# Tuning a minibinder against a YlxR domain-containing protein

The target is a YlxR domain-containing protein from Cyanophyceae.

Target sequence: MKPNHRRCVSCRKVGPKEAFWRLVRLYPSHQVQLDRGMGRSVYLCPEAECLKVAQKKNRLGRSLKASVSNEIYQTLWQRLATSSPASQYQPNGQEIPNPNRVNSQPPI

Starting binder sequence: QITLDFNYLYDVNDKKEEVEAAFITKDGRLVAILETGKIYIIDKNGISYSYDYEVTEEEDAIRITKKKQ

Predicted starting complex, target first:
């Protein structure tokens, strides 16, 4: 098995853990949050099909052994809506014209 | 401390245990708190000095193996 690789809870795809969204059941409170924290974790492809299956079958809650709030699902759906392919386009030129105003967060 | 995100631990008898939380302390000890409440503490002296056990990473797990004589 490869270290730093994880598996999507919905489609079972294996990849580097940075390729997935992470949900964590925080130790010791058992509150569930996105991205950071110490505790039991589950990984999900950032794709609508995987999120739909996870939500419909409660795969996140079953894997975390904890309730996943509707706010978390709303946040994940919002991430999908804001990660349009147009925001990933880059021109051929070497120097990308300075979209350096990164105070607003990247979509993820 | 460095937080680890493994959900499982395999002990020396190949028994799969569920991890509640895991981290590495500043002085290099690995701490794993199991869902059962059991706590593994593996320090660098025990692992690197004695050579009795190896700790390896797998997909979503750590594995503790007794070194072969």
């Amino acid at each position: 098995m490869k270290p730093n690789h994880r598996r999507c809870v919905s489609c079972r795809k294996v990849g580097p853990k940075e390729a997935f969204w992470r949900l964590v059941r925080l130790y010791p409170s058992h509150q569930v949050q996105l991205d950071r924290g110490m505790g039991r974790s589950v990984y999900l492809c950032p794709e609508a099909e995987c999120l739909k299956v996870a939500q419909k079958k409660n795969r996140l809650g079953r894997s975390l052994k904890a309730s996943v709030s509707n706010e978390i699902y709303q946040t994940l759906w919002q991430r999908l809506a804001t990660s349009s392919p147009a925001s990933q386009y880059q021109p051929n030129g070497q120097e990308i014209p300075n979209p350096n105003r990164v105070n607003s967060q990247p979509p993820i | 401390q460095i937080t680890l995100d493994f959900n499982y631990l395999y002990d020396v008898n190949d028994k799969k245990e569920e991890v509640e939380a895991a981290f590495i302390t500043k002085d290099g000890r690995l701490v794993a708190i199991l869902e059962t409440g059991k706590i593994y503490i593996i320090d660098k002296n025990g692992i690197s000095y004695s050579y009795d056990y190896e700790v390896t990473e797998e997909e979503d797990a750590i594995r503790i193996t007794k070194k072969k004589q």

All structures and binding effects described here come from computation rather than measurement.

1. Q: What does F6->V do to the starting binder? A: Predicted affinity increases. Either side chain at this loop position only grazes target R6, but the neighbouring binder residue, D5, changes partners. It trades a salt bridge with target R6 for one with R22 and gains a hydrogen bond to target S41, while binder E59 stops packing against target R7. The smaller valine may help by letting D5 settle better. This variant becomes the current lead.

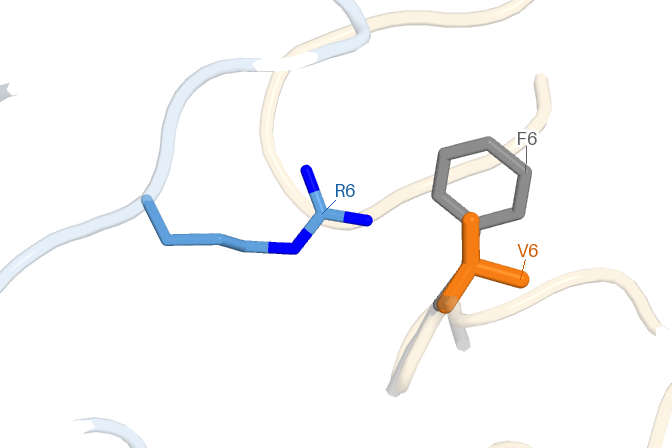
F6->V beside target R6, with the old side chain in gray, the new one in orange and the target's residues in blue. Throughout, dashed lines are the polar contacts of just the one model drawn; the text goes by what most predictions agree on, which may be fewer bonds.

2. Q: What about N7->P, one step along the same loop? A: The variant is predicted to bind far more weakly. Binder N7 hydrogen-bonds to the backbone of target S41, and with proline there, no reliable binding arrangement emerges. Proline has no side-chain amide to make that bond and also restricts the loop's shape, so either change could be responsible.

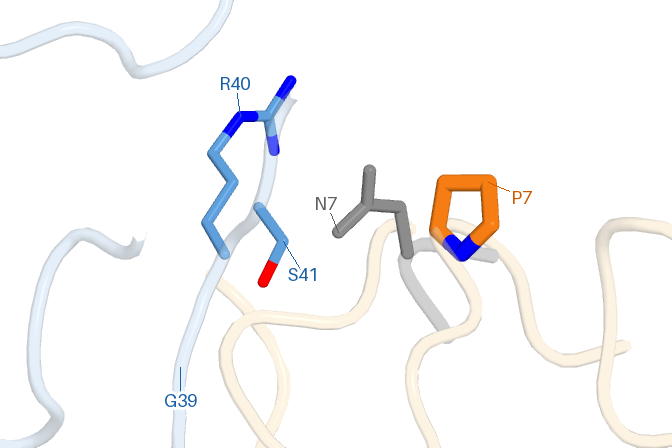
N7->P with target G39, R40 and S41.

3. Q: How does the current lead respond to D5->Y + E58->R? A: Predicted affinity decreases sharply. Binder D5 normally pairs with target R22 and hydrogen-bonds to S41 and Y43, while binder E58, in strand 5, rests against target M1. The variant cannot be placed on the target with confidence. Removing two negative charges and adding a positive one probably suits this arginine-rich surface poorly, though the two mutations' effects cannot be separated.

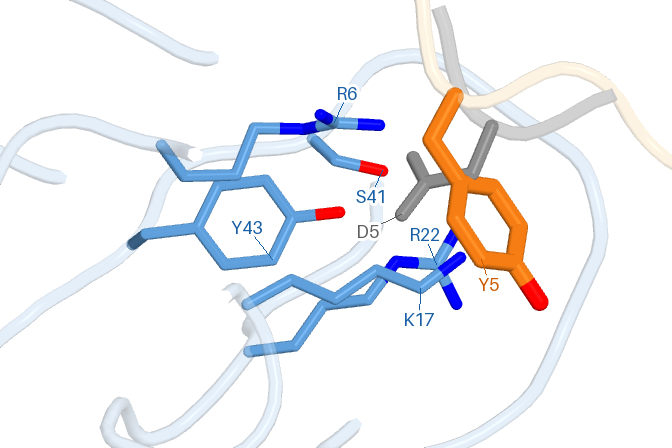
D5->Y with target R6, K17, R22, S41 and Y43.

4. Q: What happens with D5->A + E20->M? A: The predicted effect is strongly negative. In the current lead, E20 in strand 2 lies against target Y27, hydrogen-bonds to H30 and shares a backbone hydrogen bond with R40. Neither alanine nor methionine can reproduce a carboxylate's polar contacts, which may be why no convincing complex forms. Either mutation, or both, could account for the loss.

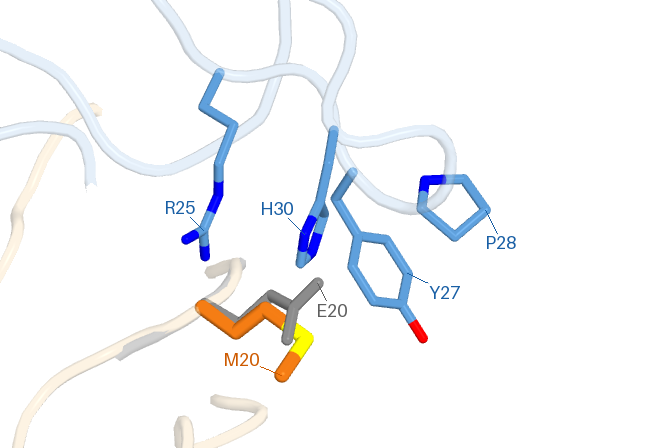
E20->M with target R25, Y27, P28 and H30.

5. Q: How does E18->S + A21->W, both in strand 2, fare? A: It is a much poorer predicted binder. Binder E18 forms salt bridges with target R40 and K65, and binder A21 nestles against target Y27 and M38. Serine gives up the charge, and tryptophan may be too large for the alanine's space. Both explanations are tentative, since the variant's position on the target is uncertain.

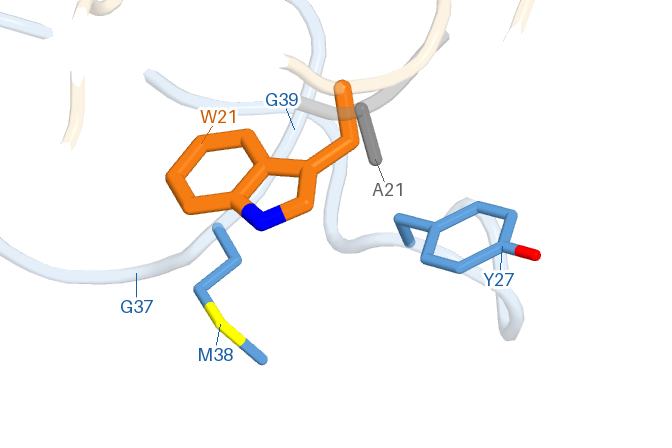
A21->W with target Y27, G37, M38 and G39.

6. Q: What does E20->L do on its own? A: It is predicted to be harmful. Leucine still leans on target Y27, but the hydrogen bond to H30 and the backbone bond with R40 disappear. Binder E35 also switches its salt bridge from target R25 to K65. Nonpolar contact alone seems not to be enough at position 20.

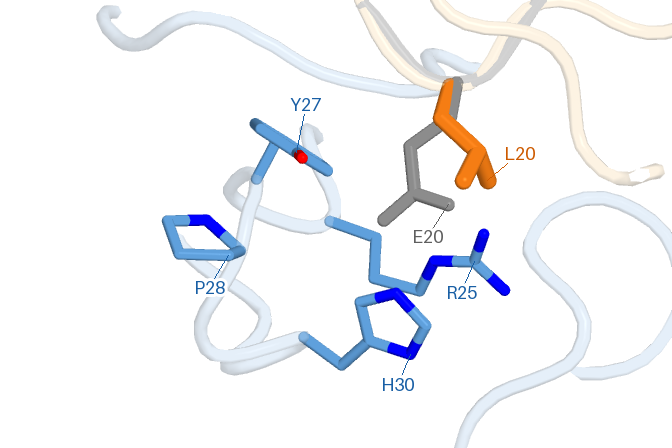
E20->L with target R25, Y27, P28 and H30.

7. Q: What comes of Q1->K + E20->N? A: Predicted affinity is about the same. Binder N20 keeps the contact with target Y27 and hydrogen-bonds to both R25 and H30. At the binder's N terminus, K1 rests on target M38, which Q1 hardly reaches, and elsewhere binder E59 gains a backbone hydrogen bond to target R6. Set beside leucine, this suggests that hydrogen bonding matters at position 20, although K1 could be masking a cost. The current lead stays.

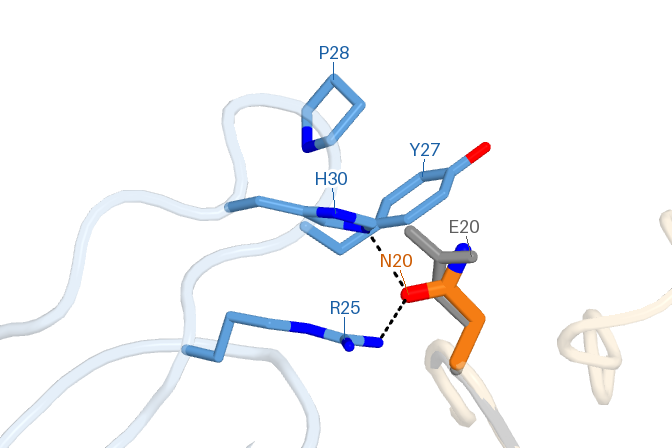
E20->N with target R25, Y27, P28 and H30.

8. Q: What is the effect of V6->W? A: Predicted affinity decreases steeply. Like valine, tryptophan only brushes target R6, and once more the differences appear at binder D5. That residue regains its salt bridge with target R6 but loses its backbone hydrogen bond to R6 and its hydrogen bond to S41. Since both phenylalanine and tryptophan trail valine, a bulky ring here may disturb how the loop presents D5.

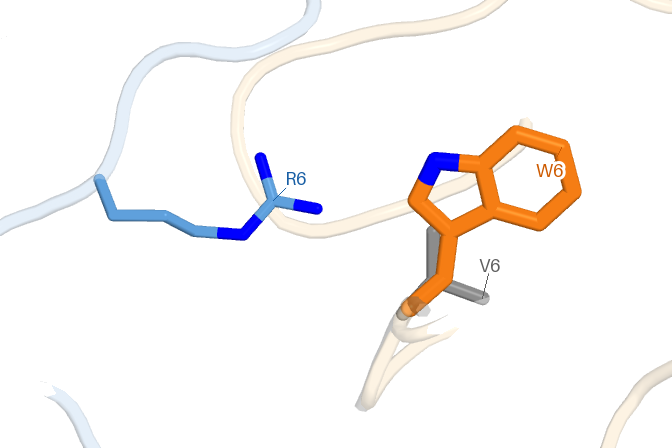
V6->W beside target R6.

9. Q: And Y8->K, in strand 1? A: This variant is predicted to bind much more weakly. Binder Y8 makes only glancing contact with target R40, so its interface contacts do not explain why the modelled complex becomes unreliable. The tyrosine may support the binder's own fold, or a lysine may be repelled by the nearby arginine.

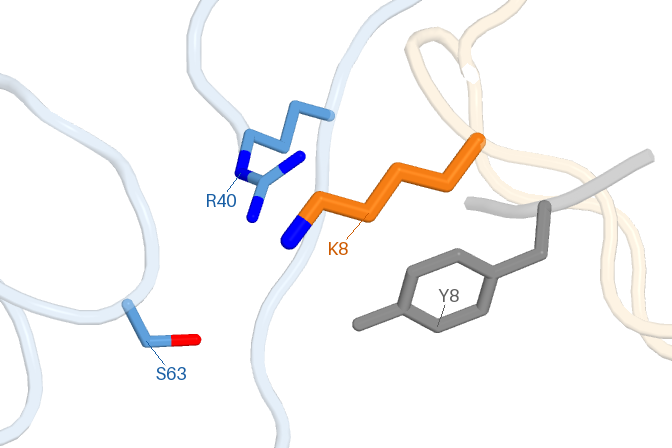
Y8->K, with the variant laid onto the earlier design's pose, beside target R40 and S63.

10. Q: Where does N7->D + E18->D leave the design? A: The pair is predicted to be very harmful, and no trustworthy bound structure results. Aspartate resembles asparagine in shape but lacks its hydrogen-bond donor, which binder position 7 may need for the backbone of target S41. At position 18, the charge is kept but has a shorter reach toward target R40 and K65. This variant alone cannot tell us which matters more.

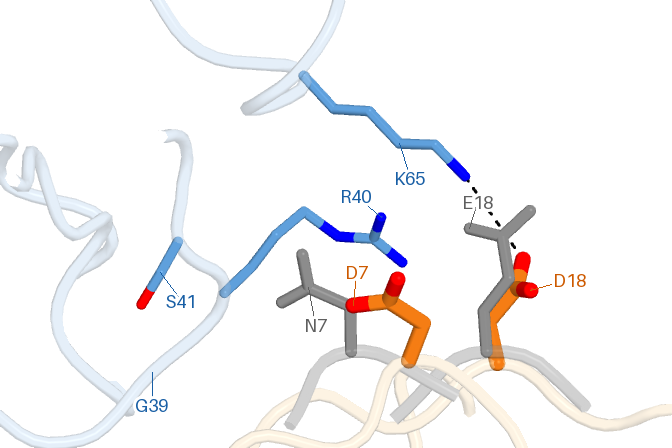
N7->D + E18->D with target G39, R40, S41 and K65.

11. Q: What does D60->E do in a loop near the binder's C terminus? A: It is predicted to be harmless, with no clear benefit. The longer glutamate still touches target R6 but loses the salt bridge to it. Meanwhile binder D5 picks up a salt bridge with that arginine, and binder E20 packs against target H30. The gains may offset the loss, and the current lead keeps D60.

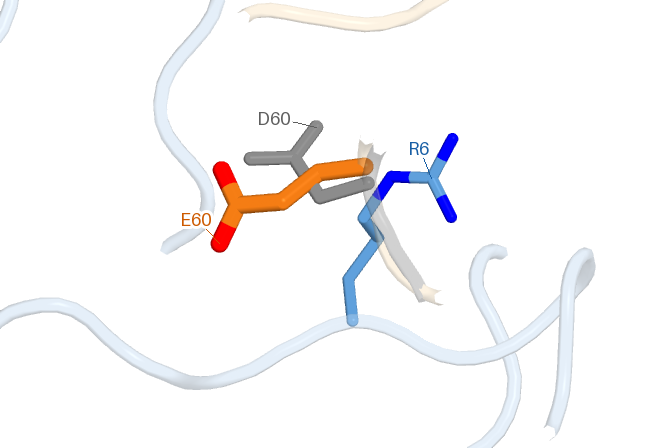
D60->E beside target R6.

12. Q: How does N7->G compare with the current lead? A: It is a far poorer predicted binder, with no well-defined placement on the target. Glycine removes the side chain that bonds to the backbone of target S41 and makes the loop more flexible. Rigid proline and flexible glycine both fare badly, which points to the missing asparagine amide as the shared cause.

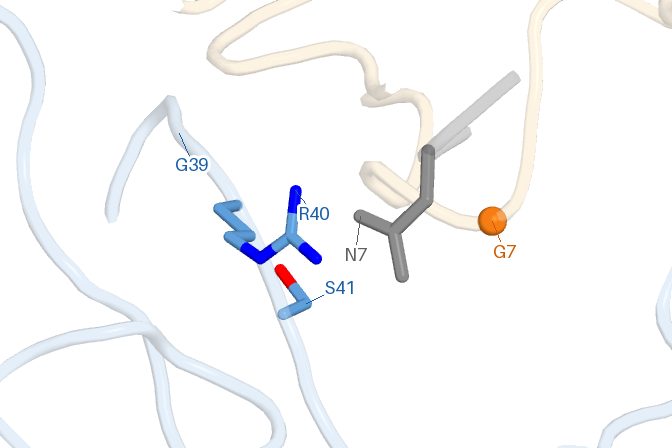
N7->G with target G39, R40 and S41.

13. Q: What follows from two tryptophans, D5->W + E18->W? A: The predicted effect is large and negative. Binder W5 keeps the backbone hydrogen bond to target R6 and lies against R22, P106 and P107, but the R22 salt bridge and the bonds to S41 and Y43 are gone. Binder W18 contacts target R40 without either former salt bridge. Elsewhere, binder L4 meets target I108 and binder E20 pairs with target R25. These additions apparently cannot make up for the lost polar contacts.

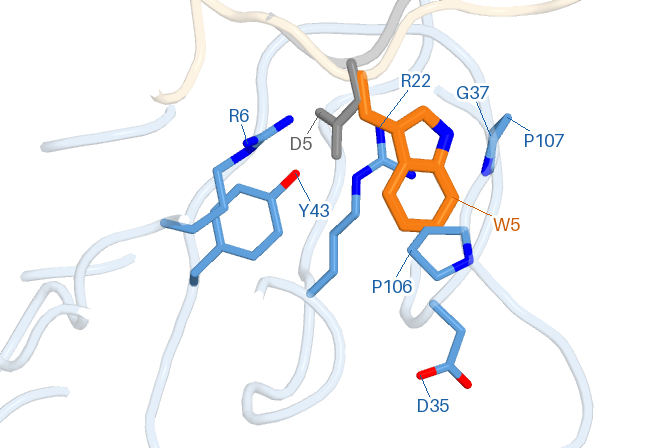
D5->W with target R6, R22, Y43, P106 and P107 among the residues drawn.

14. Q: What does shortening a side chain with E20->D do? A: The variant is predicted to bind more tightly. Aspartate preserves the contact with target Y27, the hydrogen bond to H30 and the backbone bond with R40. Relative to the current lead, it adds a salt bridge with target R25 and packing against H30, and binder N7 now rests against target R40. The shorter acid seems to fit this site well. The new current lead carries F6->V + E20->D.

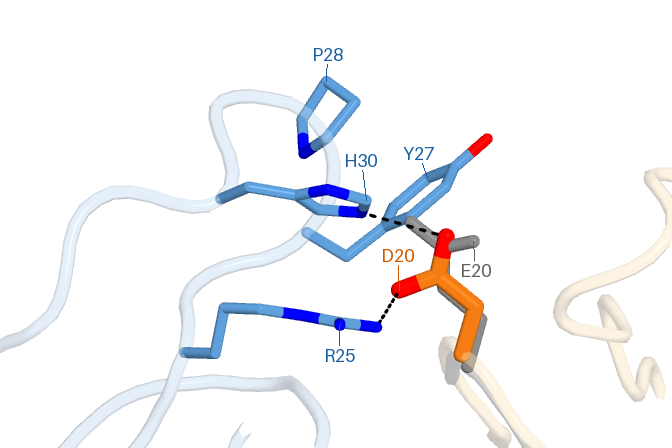
E20->D with target R25, Y27, P28 and H30.

15. Q: How does I47->Y + E57->L turn out? A: The pair is predicted to be helpful. Loop position 47 has no consistent target contact before or after, and L57 in strand 5 makes less contact with target P3 than E57 does, so the local contacts do not explain the gain. Farther off, binder D5 adds a salt bridge with target R6 and packing against Y43, binder E35 pairs with target K65, and binder D60 loses its bridge to target R6. The benefit may be indirect, and neither mutation can be credited alone. Both join the current lead.

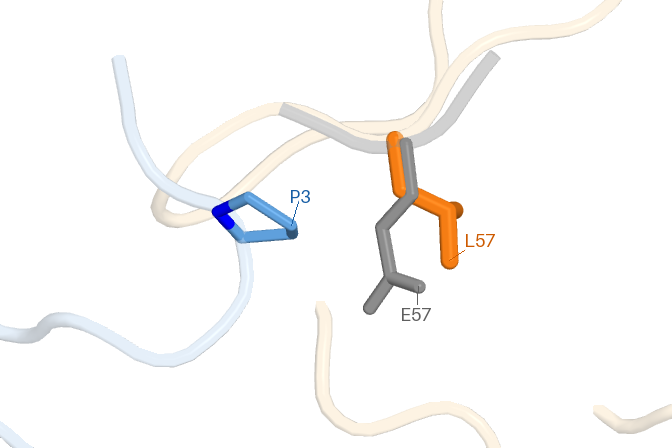
E57->L beside target P3.

16. Q: What if the two acids in strand 2 trade places, with E18->D + D20->E? A: Predicted affinity is essentially unchanged. Binder D18 still pairs with target R40 and K65, and binder E20 keeps the contacts with target R25, Y27 and H30, although binder E59 loses its packing against target H5. Glutamate reaches R25 here, so that salt bridge may count for more than side-chain length itself. Neither mutation is kept.

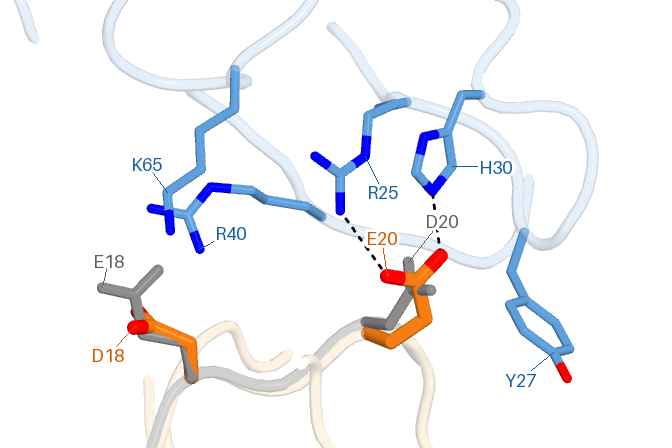
E18->D + D20->E with target R25, Y27, H30, R40 and K65.

17. Q: What is the result of E18->D + Y47->F? A: The predicted effect is neutral. Binder D18 again holds both salt bridges, F47 makes no lasting target contact, and binder Y8 gains a hydrogen bond to target R40. The current lead stays as it is. With E18->D tolerated twice, N7->D looks the likelier cause of the loss in variant 10, though the surrounding sequence differs.

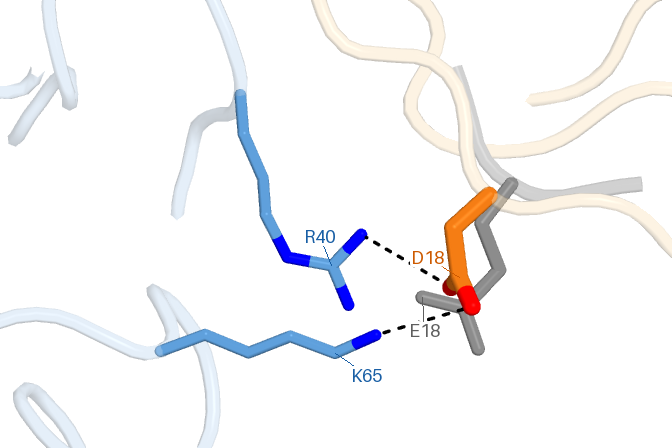
E18->D with target R40 and K65.

The best design overall is variant 15, which carries F6->V + E20->D + I47->Y + E57->L. It is predicted to bind far more tightly than the starting binder, and its interface is modelled with confidence.

Final binder sequence: QITLDVNYLYDVNDKKEEVDAAFITKDGRLVAILETGKIYIIDKNGYSYSYDYEVTLEEDAIRITKKKQ

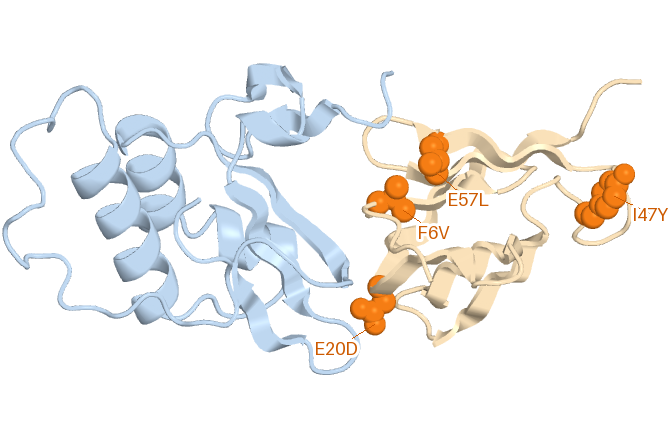
The whole final complex, with the target in pale blue, the binder in pale orange and the side chains that differ from the start as orange spheres.

So what does this target want from a binder? The predictions favor well-placed acids facing its arginines and lysines. In the final design, binder D5 forms salt bridges with target R6, K17 and R22 and hydrogen bonds with S41 and Y43. Every variant that replaces it does much worse, although each also carries a second mutation. In the same loop, the predictions favor valine over a large aromatic at position 6, and asparagine at position 7 to bond with the backbone of target S41.

In strand 2, position 18 appears to accept either acid for pairing with target R40 and K65. Position 20 does best with a polar side chain that engages both target R25 and H30, with aspartate the best-supported choice. Binder E35 adds salt bridges to target R25, R40 and K65. Nonpolar contact centres on target Y27 and M38, which are met by binder T3, A21, F23 and I33, though none of these four is varied alone.

The predictions argue against replacing N7, putting lysine in place of Y8, or swapping the central acids for nonpolar side chains, and more tentatively against bulk at position 21. On this surface, they favor keeping the network of salt bridges and hydrogen bonds over adding large side chains for extra contact.